# Changing a minibinder against a PsbP C-terminal domain-containing protein

The target is a PsbP C-terminal domain-containing protein from Dehalococcoidia.

Target sequence: MRKSLTYSSSKYNFSVDYPVNWDVREDLDGIVVVFAGPSVLEGIYDVNINVTAERLRKKMTLKDYVMEADLKAVKTIPDYKKEQADLTTIGGQPAIVLVATLAVKSKGEKVSLKNKYAIFIKDKVAYIITYDTPVECHDEYADCFDLVIGSFK

Starting binder: MSEKRKAVKQMFIDLLKKMYKRNKEIPEEDREKIEEILKELEEVDNDDPKKISRLLFKVSLLISRNLGGYARFNVYRRGN

This is the structural model for those sequences.
């Protein structure tokens, strides 16, 4: 059982719990908050969990929002591959959790990211909570992601 | 080792260049952010892992933004 702290957003009226030793970073280019964990890949890549929020100007279904997000990712990110999608509930709302891989390549060398994305809509706000990690660390901090999404309210 | 760090940094430079090229409808302000990050990554000292980490963090946030938050990413935008 991990010790945790609570983050509250007055702008979006939500809270989540996060691991006590993770660094909280706010006010980053369209990101509500980032919880930064350990640095890996020779100290230059932070495992992190981040929250984005978009106020929807018109009603969108969760399915349509996720489809647009996936199409944008495929269009923009080389070697993006959706591995799995599951239905769940976050903050009392229907939610989709995606698992995706991204390969980062140069000169025959490769690093793979294996990310989770929890996507849901609450009160006309589309949230994406992202678990961002190299594949080698994916299992190690997965419980931190579960803590964050499970505590959303 | 500095050699592995240099290789990982170059991998993310190459990724960012590919993202820039693949999405020709990226808003001008986002294109400028990508160009700025690329310039800083090419200039940063390989023995400064904290600065490299902060730059790669900006790349990771760009990846996150491309999954959501901009449902009208290709929507026409005039300078308003």
């Amino acid at each position: 059982m991990r010790k945790s702290l609570t983050y509250s957003s007055s702008k979006y009226n939500f809270s989540v719990d996060y691991p006590v030793n993770w660094d909280v970073r706010e006010d980053l280019d369209g990101i509500v908050v980032v919880f930064a964990g350990p640095s890996v890949l020779e100290g230059i890549y932070d495992v992190n969990i981040n929250v984005t929020a978009e106020r929807l100007r018109k009603k969108m279904t969760l399915k349509d929002y996720v489809m647009e997000a996936d199409l944008k990712a495929v269009k923009t990110i080389p070697d993006y591959k959706k591995e799995q999608a599951d239905l769940t509930t976050i903050g009392g709302q229907p939610a989709i959790v995606l698992v995706a891989t991204l390969a980062v390549k140069s000169k025959g060398e490769k690093v793979s990211l294996k990310n989770k994305y929890a996507i849901f809509i609450k009160d006309k706000v589309a949230y994406i909570i992202t678990y961002d990690t190299p594949v080698e660390c994916h299992d190690e901090y997965a419980d931190c992601f579960d803590l964050v999404i499970g505590s959303f309210k | 080792m500095s050699e592995k760090r240099k290789a990982v940094k170059q991998m993310f430079i190459d990724l960012l260049k590919k993202m820039y090229k693949r999405n020709k409808e990226i808003p001008e302000e986002d294109r400028e952010k990508i160009e700025e990050i690329l310039k800083e990554l090419e200039e940063v000292d390989n023995d400064d892992p904290k600065k490299i980490s902060r730059l790669l963090f900006k790349v990771s946030l760009l990846i996150s933004r491309n999954l959501g938050g901009y449902a009208r990413f290709n929507v026409y935008r005039r300078g308003n």

Every structure and outcome here is a computer prediction, and none comes from a laboratory measurement.

## Round 1: F12Y/I52L

Binder F12, in helix 1, rests against target Y45 and V104, while I52, in helix 3, meets target I44. What happens with a hydroxyl added to the first and the branch moved on the second?

Result: The predicted effect is negative, and the starting binder remains the working design. Y12 keeps target V104 but loses Y45, while L52 still meets I44. The hydroxyl may suit this nonpolar patch poorly, though either change could be responsible.

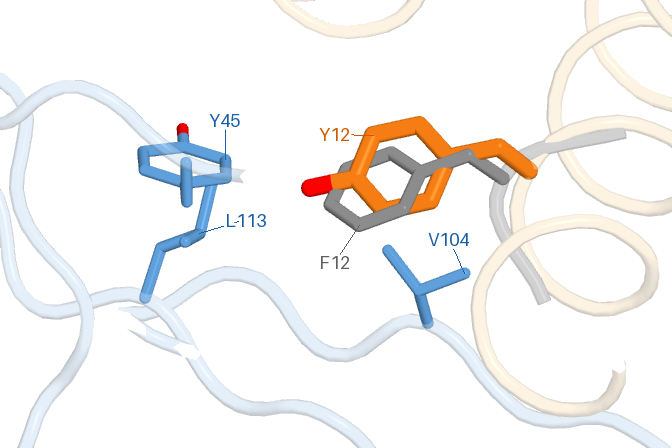
F12Y near target Y45, V104 and L113, with the old side chain gray, the new one orange and target residues blue. The close-ups each come from a single predicted structure, whose polar contacts are dashed; the discussion ignores those that don't recur across predictions.

## Round 2: P49E/S53L

In helix 3, binder P49 grazes target E42, G43 and I44, and S53 touches target I44 and hydrogen-bonds to D46. How do glutamate and leucine fare there?

Result: Predicted affinity falls, and the pair is dropped. The complex cannot be modelled reliably, so the new contacts are unknown. Crowding at position 53 or repulsion between E49 and target E42 is plausible.

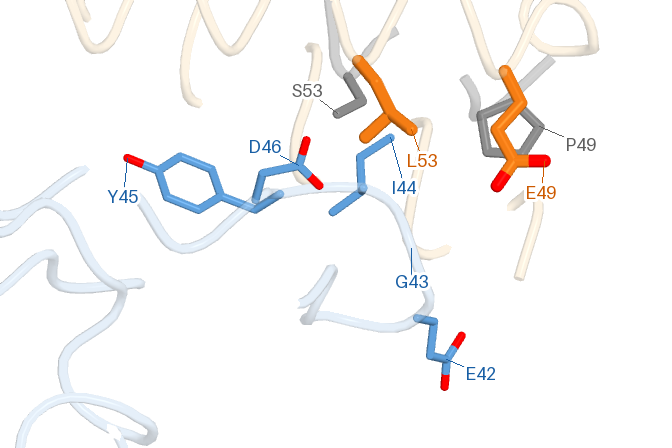
S53L and P49E beside target E42, I44 and D46.

## Round 3: A7E/E25Q

Binder A7, in helix 1, just reaches target E109, and loop residue E25 forms a salt bridge with target K75. What follows from adding one negative charge and removing the other?

Result: Predicted affinity is about the same, so the working design stands. E7 sits near the like-charged target E109, and Q25 lies against target K75 and T76. The salt bridge appears dispensable, perhaps because water competes for such charges.

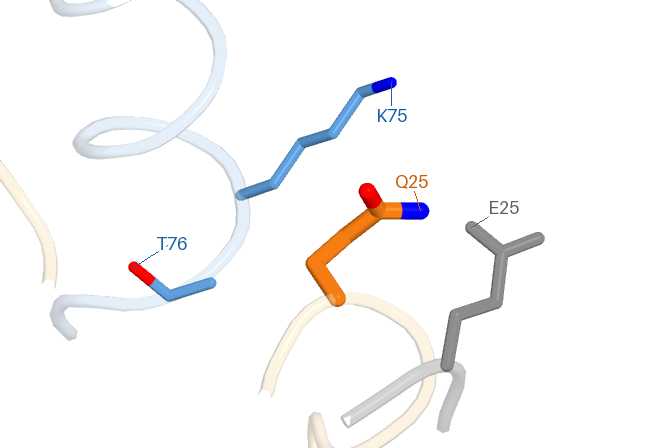
E25Q with target K75 and T76.

## Round 4: F57D/Y70D

Binder F57, in helix 3, covers target R25, L28, V34 and N48. The backbone of loop residue Y70 hydrogen-bonds to target E54. What if both rings become aspartate?

Result: The predicted effect is strongly negative, and neither change is kept. No dependable binding arrangement emerges. D57 would put a charge against nonpolar target L28 and V34, and D70 could repel target E54.

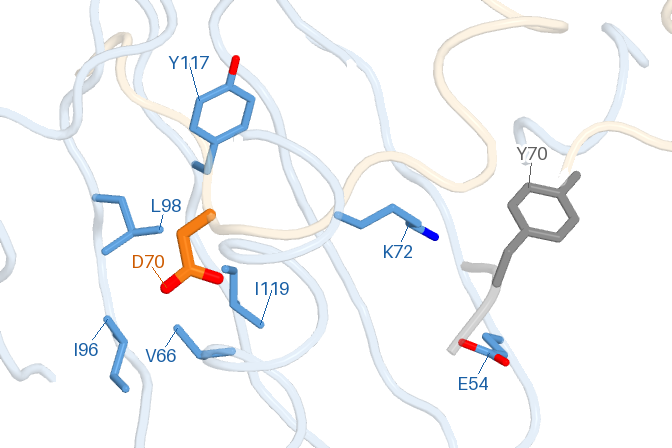
Y70D near target E54, K72 and Y117, with the variant laid onto the earlier design's pose.

## Round 5: R22P/I52N

Binder R22, in helix 1, hydrogen-bonds to the backbone of target V74 and K75 and touches P78. Binder I52 contacts target I44. What do proline and asparagine do in their places?

Result: Predicted affinity falls, and the working design is retained. The binder's placement becomes uncertain. Proline may disrupt helix 1, and polar asparagine is probably a poor partner for target I44.

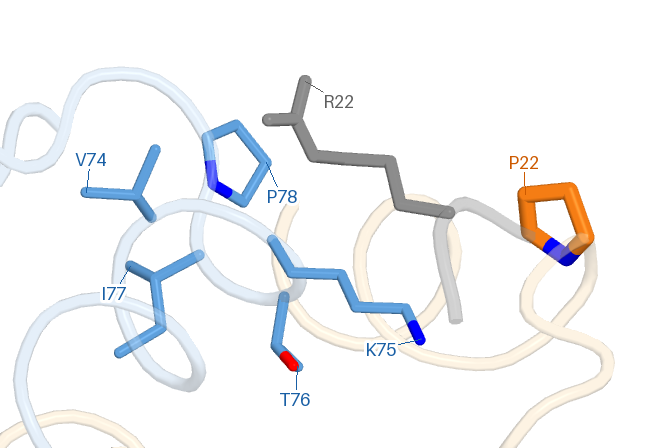
R22P near target V74, K75 and P78, with the variant laid onto the earlier design's pose.

## Round 6: K18D/N66W

Binder K18, in helix 1, touches target P78, and N66, in helix 3, touches target T76. How does the design respond to a charge reversal and a large ring?

Result: The predicted effect is neutral, and the pair is set aside. D18 still meets target P78, but W66 finds no lasting partner. Binder R65 gains a salt bridge to target D29, perhaps offsetting polar contacts lost around target V74 to T76.

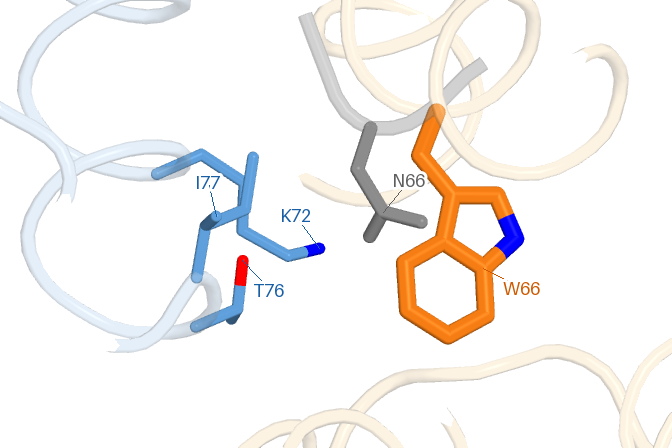
N66W with target K72, T76 and I77.

## Round 7: M11F/N66A

Binder M11, in helix 1, lies across target V104 to S106 and E109 to V111, while N66 meets target T76. What comes of an aromatic ring at 11 and a methyl group at 66?

Result: Predicted affinity rises, and this becomes the working design. F11 contacts target A103, V104 and V111, and A66 reaches target I77 as well as T76. A small nonpolar side chain may fit here more easily than asparagine or tryptophan, but the credit cannot be divided between the changes.

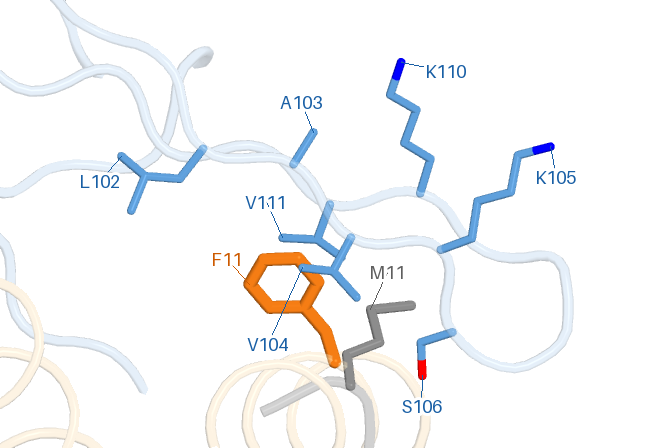
M11F with target A103, V104 and V111.

## Round 8: V8A/E25L

Binder V8, in helix 1, sits against target L41 and I44, and E25 pairs with target K75. What happens when the valine is trimmed and the glutamate becomes nonpolar?

Result: Predicted affinity holds roughly steady, and neither change is adopted. A8 keeps target L41 but loses I44, and L25 lies against target K75. A smaller nonpolar residue seems tolerable at 8, and the salt bridge again looks optional.

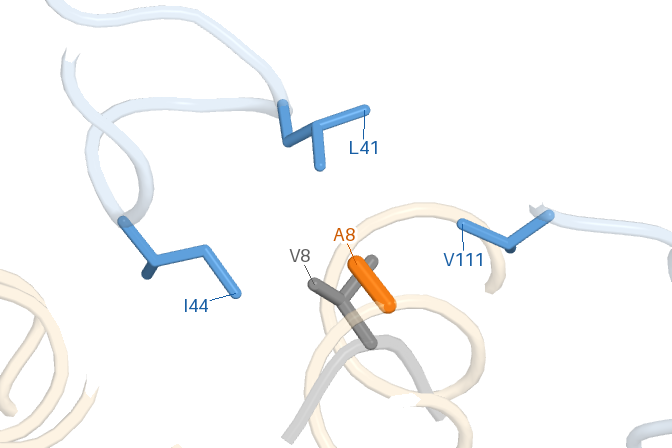
V8A with target L41, I44 and V111.

## Round 9: K18N/F73Y

Binder K18 now contacts target P78 and V104, while loop residue F73 only brushes target E54 and Y65. How do asparagine and tyrosine compare?

Result: The predicted effect is neutral, leaving the working design as it is. N18 retains target P78, and Y73 moves to target D29. The shifting partners of position 73 suggest a loosely held loop.

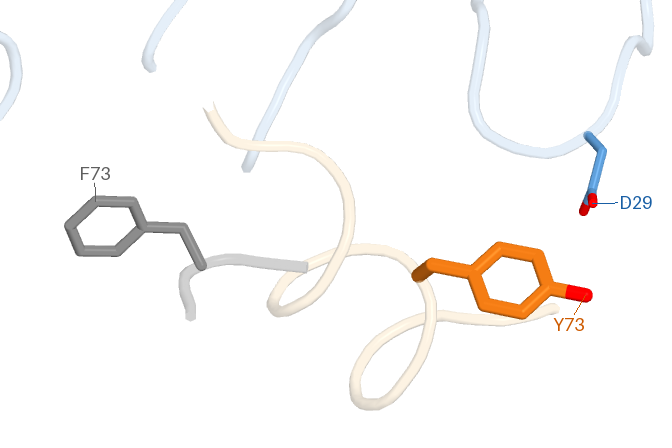
F73Y near target D29, with the old binder laid onto the new pose.

## Round 10: R22Y/L67M

Binder R22 hydrogen-bonds to the backbone of target V74 and K75, and L67, in helix 3, nestles against target A73 and Y117. What do tyrosine and methionine bring?

Result: Predicted affinity hardly moves, so the pair is not carried forward. Y22 makes no consistent contact, while M67 keeps leucine's partners and adds target Y80. Methionine probably fills the same nonpolar role, and the arginine's hydrogen bonds seem replaceable.

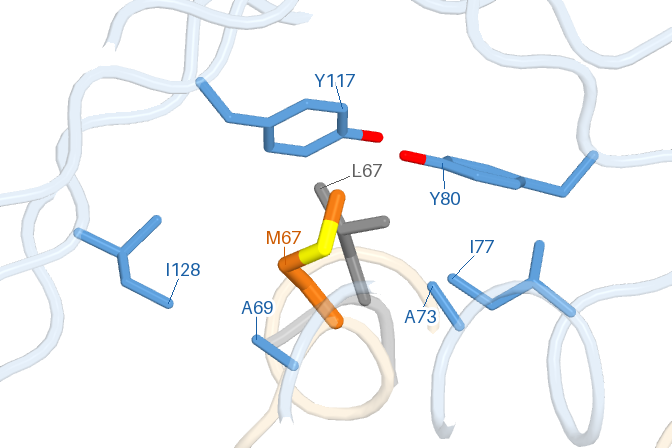
L67M with target A73, Y80 and Y117.

## Round 11: F11M/L15F

In helix 1, binder F11 contacts target A103, V104 and V111, and L15 contacts target P78 and V104. What if methionine returns to 11 and the ring goes one turn further along?

Result: The predicted effect is positive, and both changes enter the working design. M11 recovers its original contacts, and F15 adds target I77 to leucine's partners. The larger ring may fill this nonpolar surface better, although it is not tested alone. A ring at 11 is evidently unnecessary.

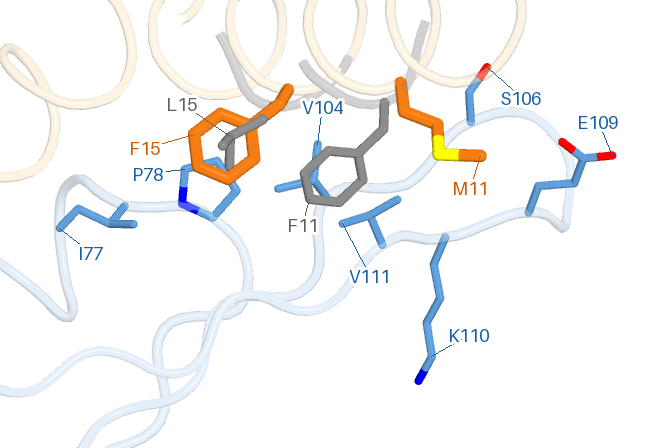
F11M and L15F with target I77, P78, V104 and V111.

## Round 12: F57L/F73Y

Binder F57 covers target R25, L28, V34 and N48, while F73 now has no regular partner. How does leucine at 57 fare alongside tyrosine at 73?

Result: Predicted affinity rises, giving a new working design. L57 keeps target R25, V34 and N48 but releases L28, and Y73 touches target K72. Leucine may fit more comfortably while preserving the nonpolar character that aspartate lacks. The neutral round 9 also includes F73Y, which points toward F57L without isolating it.

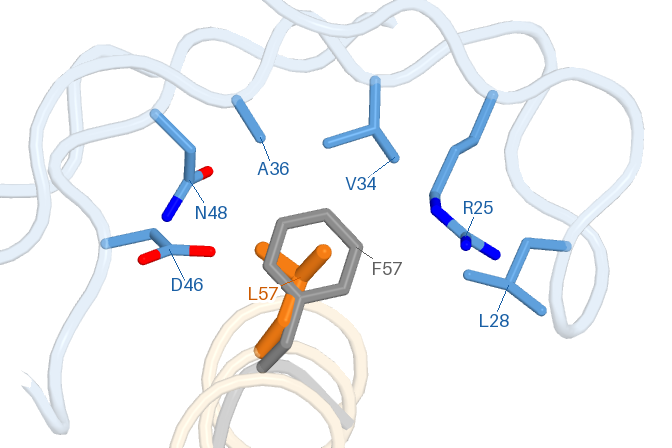
F57L with target R25, L28, V34 and N48.

## Round 13: E25K/A71L

Binder E25 pairs with target K75, and loop residue A71 touches target E54, hydrogen-bonding to it through the backbone. What follows from reversing the charge and enlarging the alanine?

Result: The predicted effect is neutral, and the working design stays. Neither K25 nor L71 holds a contact with the target. Both loop positions probably contribute little, though new hydrogen bonds from binder R22 and N23 to the target backbone may compensate.

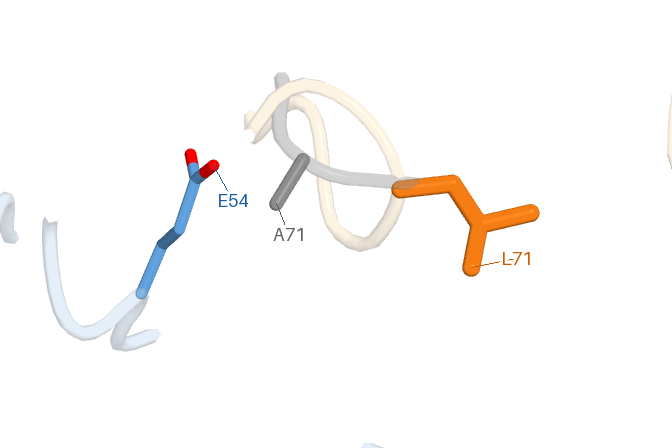
A71L near target E54.

## Round 14: R5M/R78N

Binder R5, in helix 1, touches target E42 and I44 and hydrogen-bonds to the E42 backbone. R78, in the tail, skims target R57. What happens without these arginines?

Result: Predicted affinity is essentially unchanged, and the pair is left behind. M5 keeps both partners without the hydrogen bond, and N78 has no persistent contact. A long side chain may be enough at position 5, charged or not.

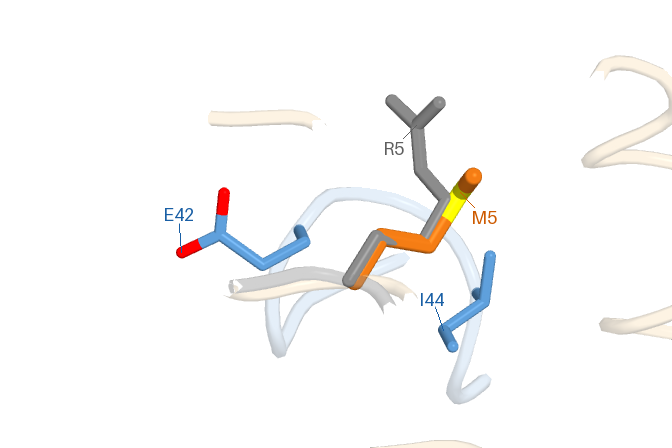
R5M with target E42 and I44.

## Round 15: F12V/P49L

Binder F12 rests against target Y45 and V104, and P49 lightly meets target G43 and I44. How do valine and leucine serve in their places?

Result: Predicted affinity falls, so both changes are discarded. V12 loses its hold on the target, while L49 remains marginal. Valine is probably too short. Together with round 1, this suggests that position 12 suits a large, wholly nonpolar ring, though a second change is present each time.

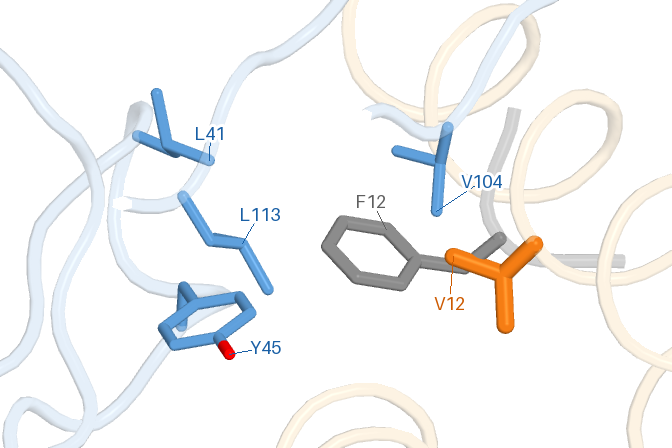
F12V with target L41, Y45, V104 and L113.

## Round 16: R22Q/S53D

Binder R22 hydrogen-bonds to the backbone of target V74 and K75 and lies along K75, T76 and P78. Binder S53 touches target I44. What do glutamine and aspartate do here?

Result: The predicted effect is neutral, and the working design carries on. Q22 keeps the hydrogen bond to target K75. D53 still meets target I44 despite approaching the like-charged D46, so size may matter more than charge at 53.

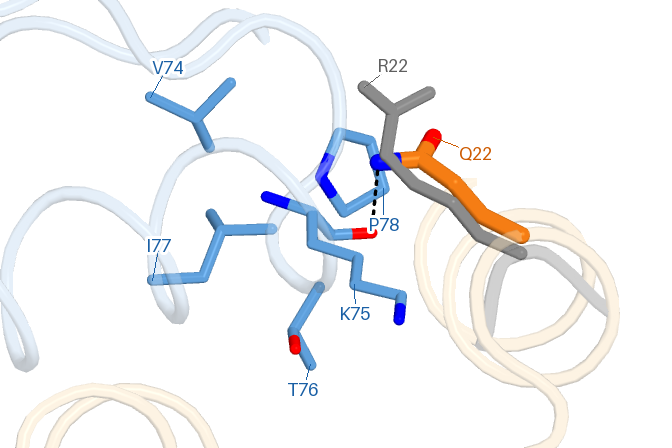
R22Q with target V74, K75 and P78.

## Round 17: G68I/Y70F

Binder G68, at the end of helix 3, is in faint contact with target E54, Y65 and I128. Binder Y70 touches target M60, Y65 and E68, and its backbone hydrogen-bonds to target E54. What comes of adding a branched side chain and removing a hydroxyl?

Result: The predicted effect is positive, and the pair joins the working design. I68 lies against target E54, F70 shifts to target T76, and binder L67 gains target I128. Extra nonpolar surface or a steadier helix end could explain the gain, but neither change is tested separately.

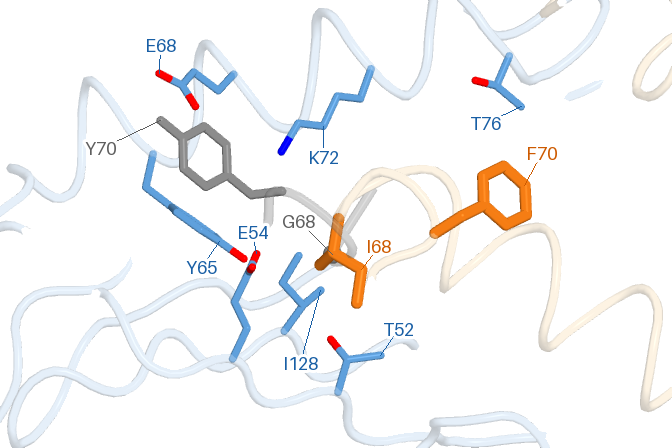
G68I and Y70F with target E54, Y65, T76 and I128.

## Round 18: V8H/S53W

Binder V8 contacts target L41 and I44, and S53 also meets target I44. What happens when both acquire rings?

Result: Predicted affinity falls sharply, and the working design is kept. H8 trades its nonpolar contacts for a hydrogen bond to target E42, and W53 spreads over target I44, Y45, D46 and N48. The binder shifts, and its F15 loses target I77. Bulk at 53 may push the binder out of place, consistent with round 2, though histidine may share the blame.

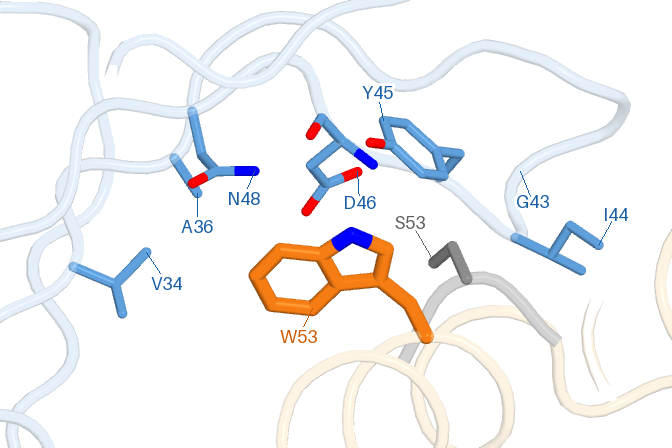
S53W with target I44, Y45, D46 and N48.

## Round 19: L56Q/Y76H

Binder L56, in helix 3, sits against target I44 and Y45, while Y76, in the tail, has no settled contact. How do glutamine and histidine perform?

Result: The predicted effect is strongly negative, and the pair is rejected. Q56 keeps target Y45 and hydrogen-bonds to the D46 backbone, but loses I44. Binder F12 also loses target L41 and V104. Since H76 stays unengaged, the likelier cause is a polar amide disturbing a nonpolar cluster.

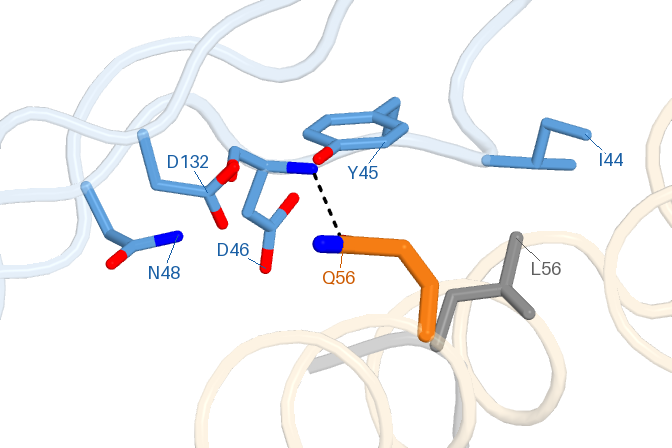
L56Q with target I44, Y45 and D46.

## The best design

The working design from round 17 is the best overall. It differs from the start by L15F/F57L/N66A/G68I/Y70F/F73Y, its predicted affinity is much higher, and its interface is modelled with confidence.

Final binder: MSEKRKAVKQMFIDFLKKMYKRNKEIPEEDREKIEEILKELEEVDNDDPKKISRLLLKVSLLISRALIGFARYNVYRRGN

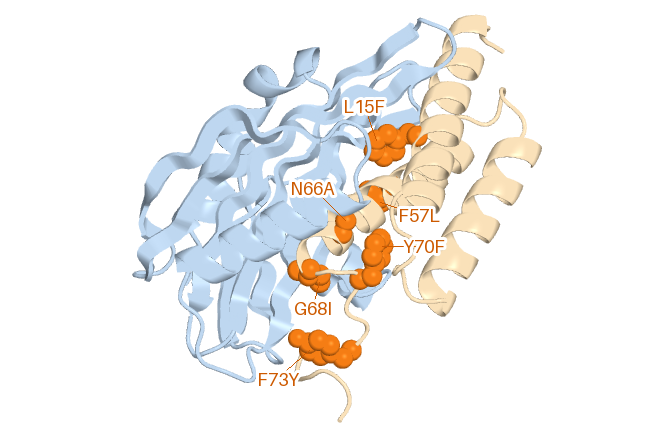
The whole final complex, with the target pale blue, the binder pale orange and side chains that differ from the start as orange spheres.

## What this target wants from a binder

The predictions favor nonpolar contact along binder helices 1 and 3, although paired changes make each position's role an inference. On helix 1, they favor phenylalanine at 12 against target L41, Y45, V104 and L113, and at 15 against target I77, P78, L102 and V104. Methionine suits 11, and a small nonpolar residue suits 8.

On helix 3, they favor I52 and L56 against target I44, and L57 against target V34. Alanine at 66 and leucine or methionine at 67 suit the target helix around A73 and T76, followed by I68 and F70 together. Binder S60 and S64 supply hydrogen bonds, to target D132 and N50 among others, but their importance is untested. Charge seems to matter little at binder positions 5, 18, 22 and 25.

The predictions argue against bulk at binder position 53, proline at 22, valine or tyrosine at 12, and polar or charged replacements at 8, 52, 56, 57 and 70. Above all, they favor keeping the nonpolar cluster around target I44 and Y45 intact, even when a replacement offers a new hydrogen bond.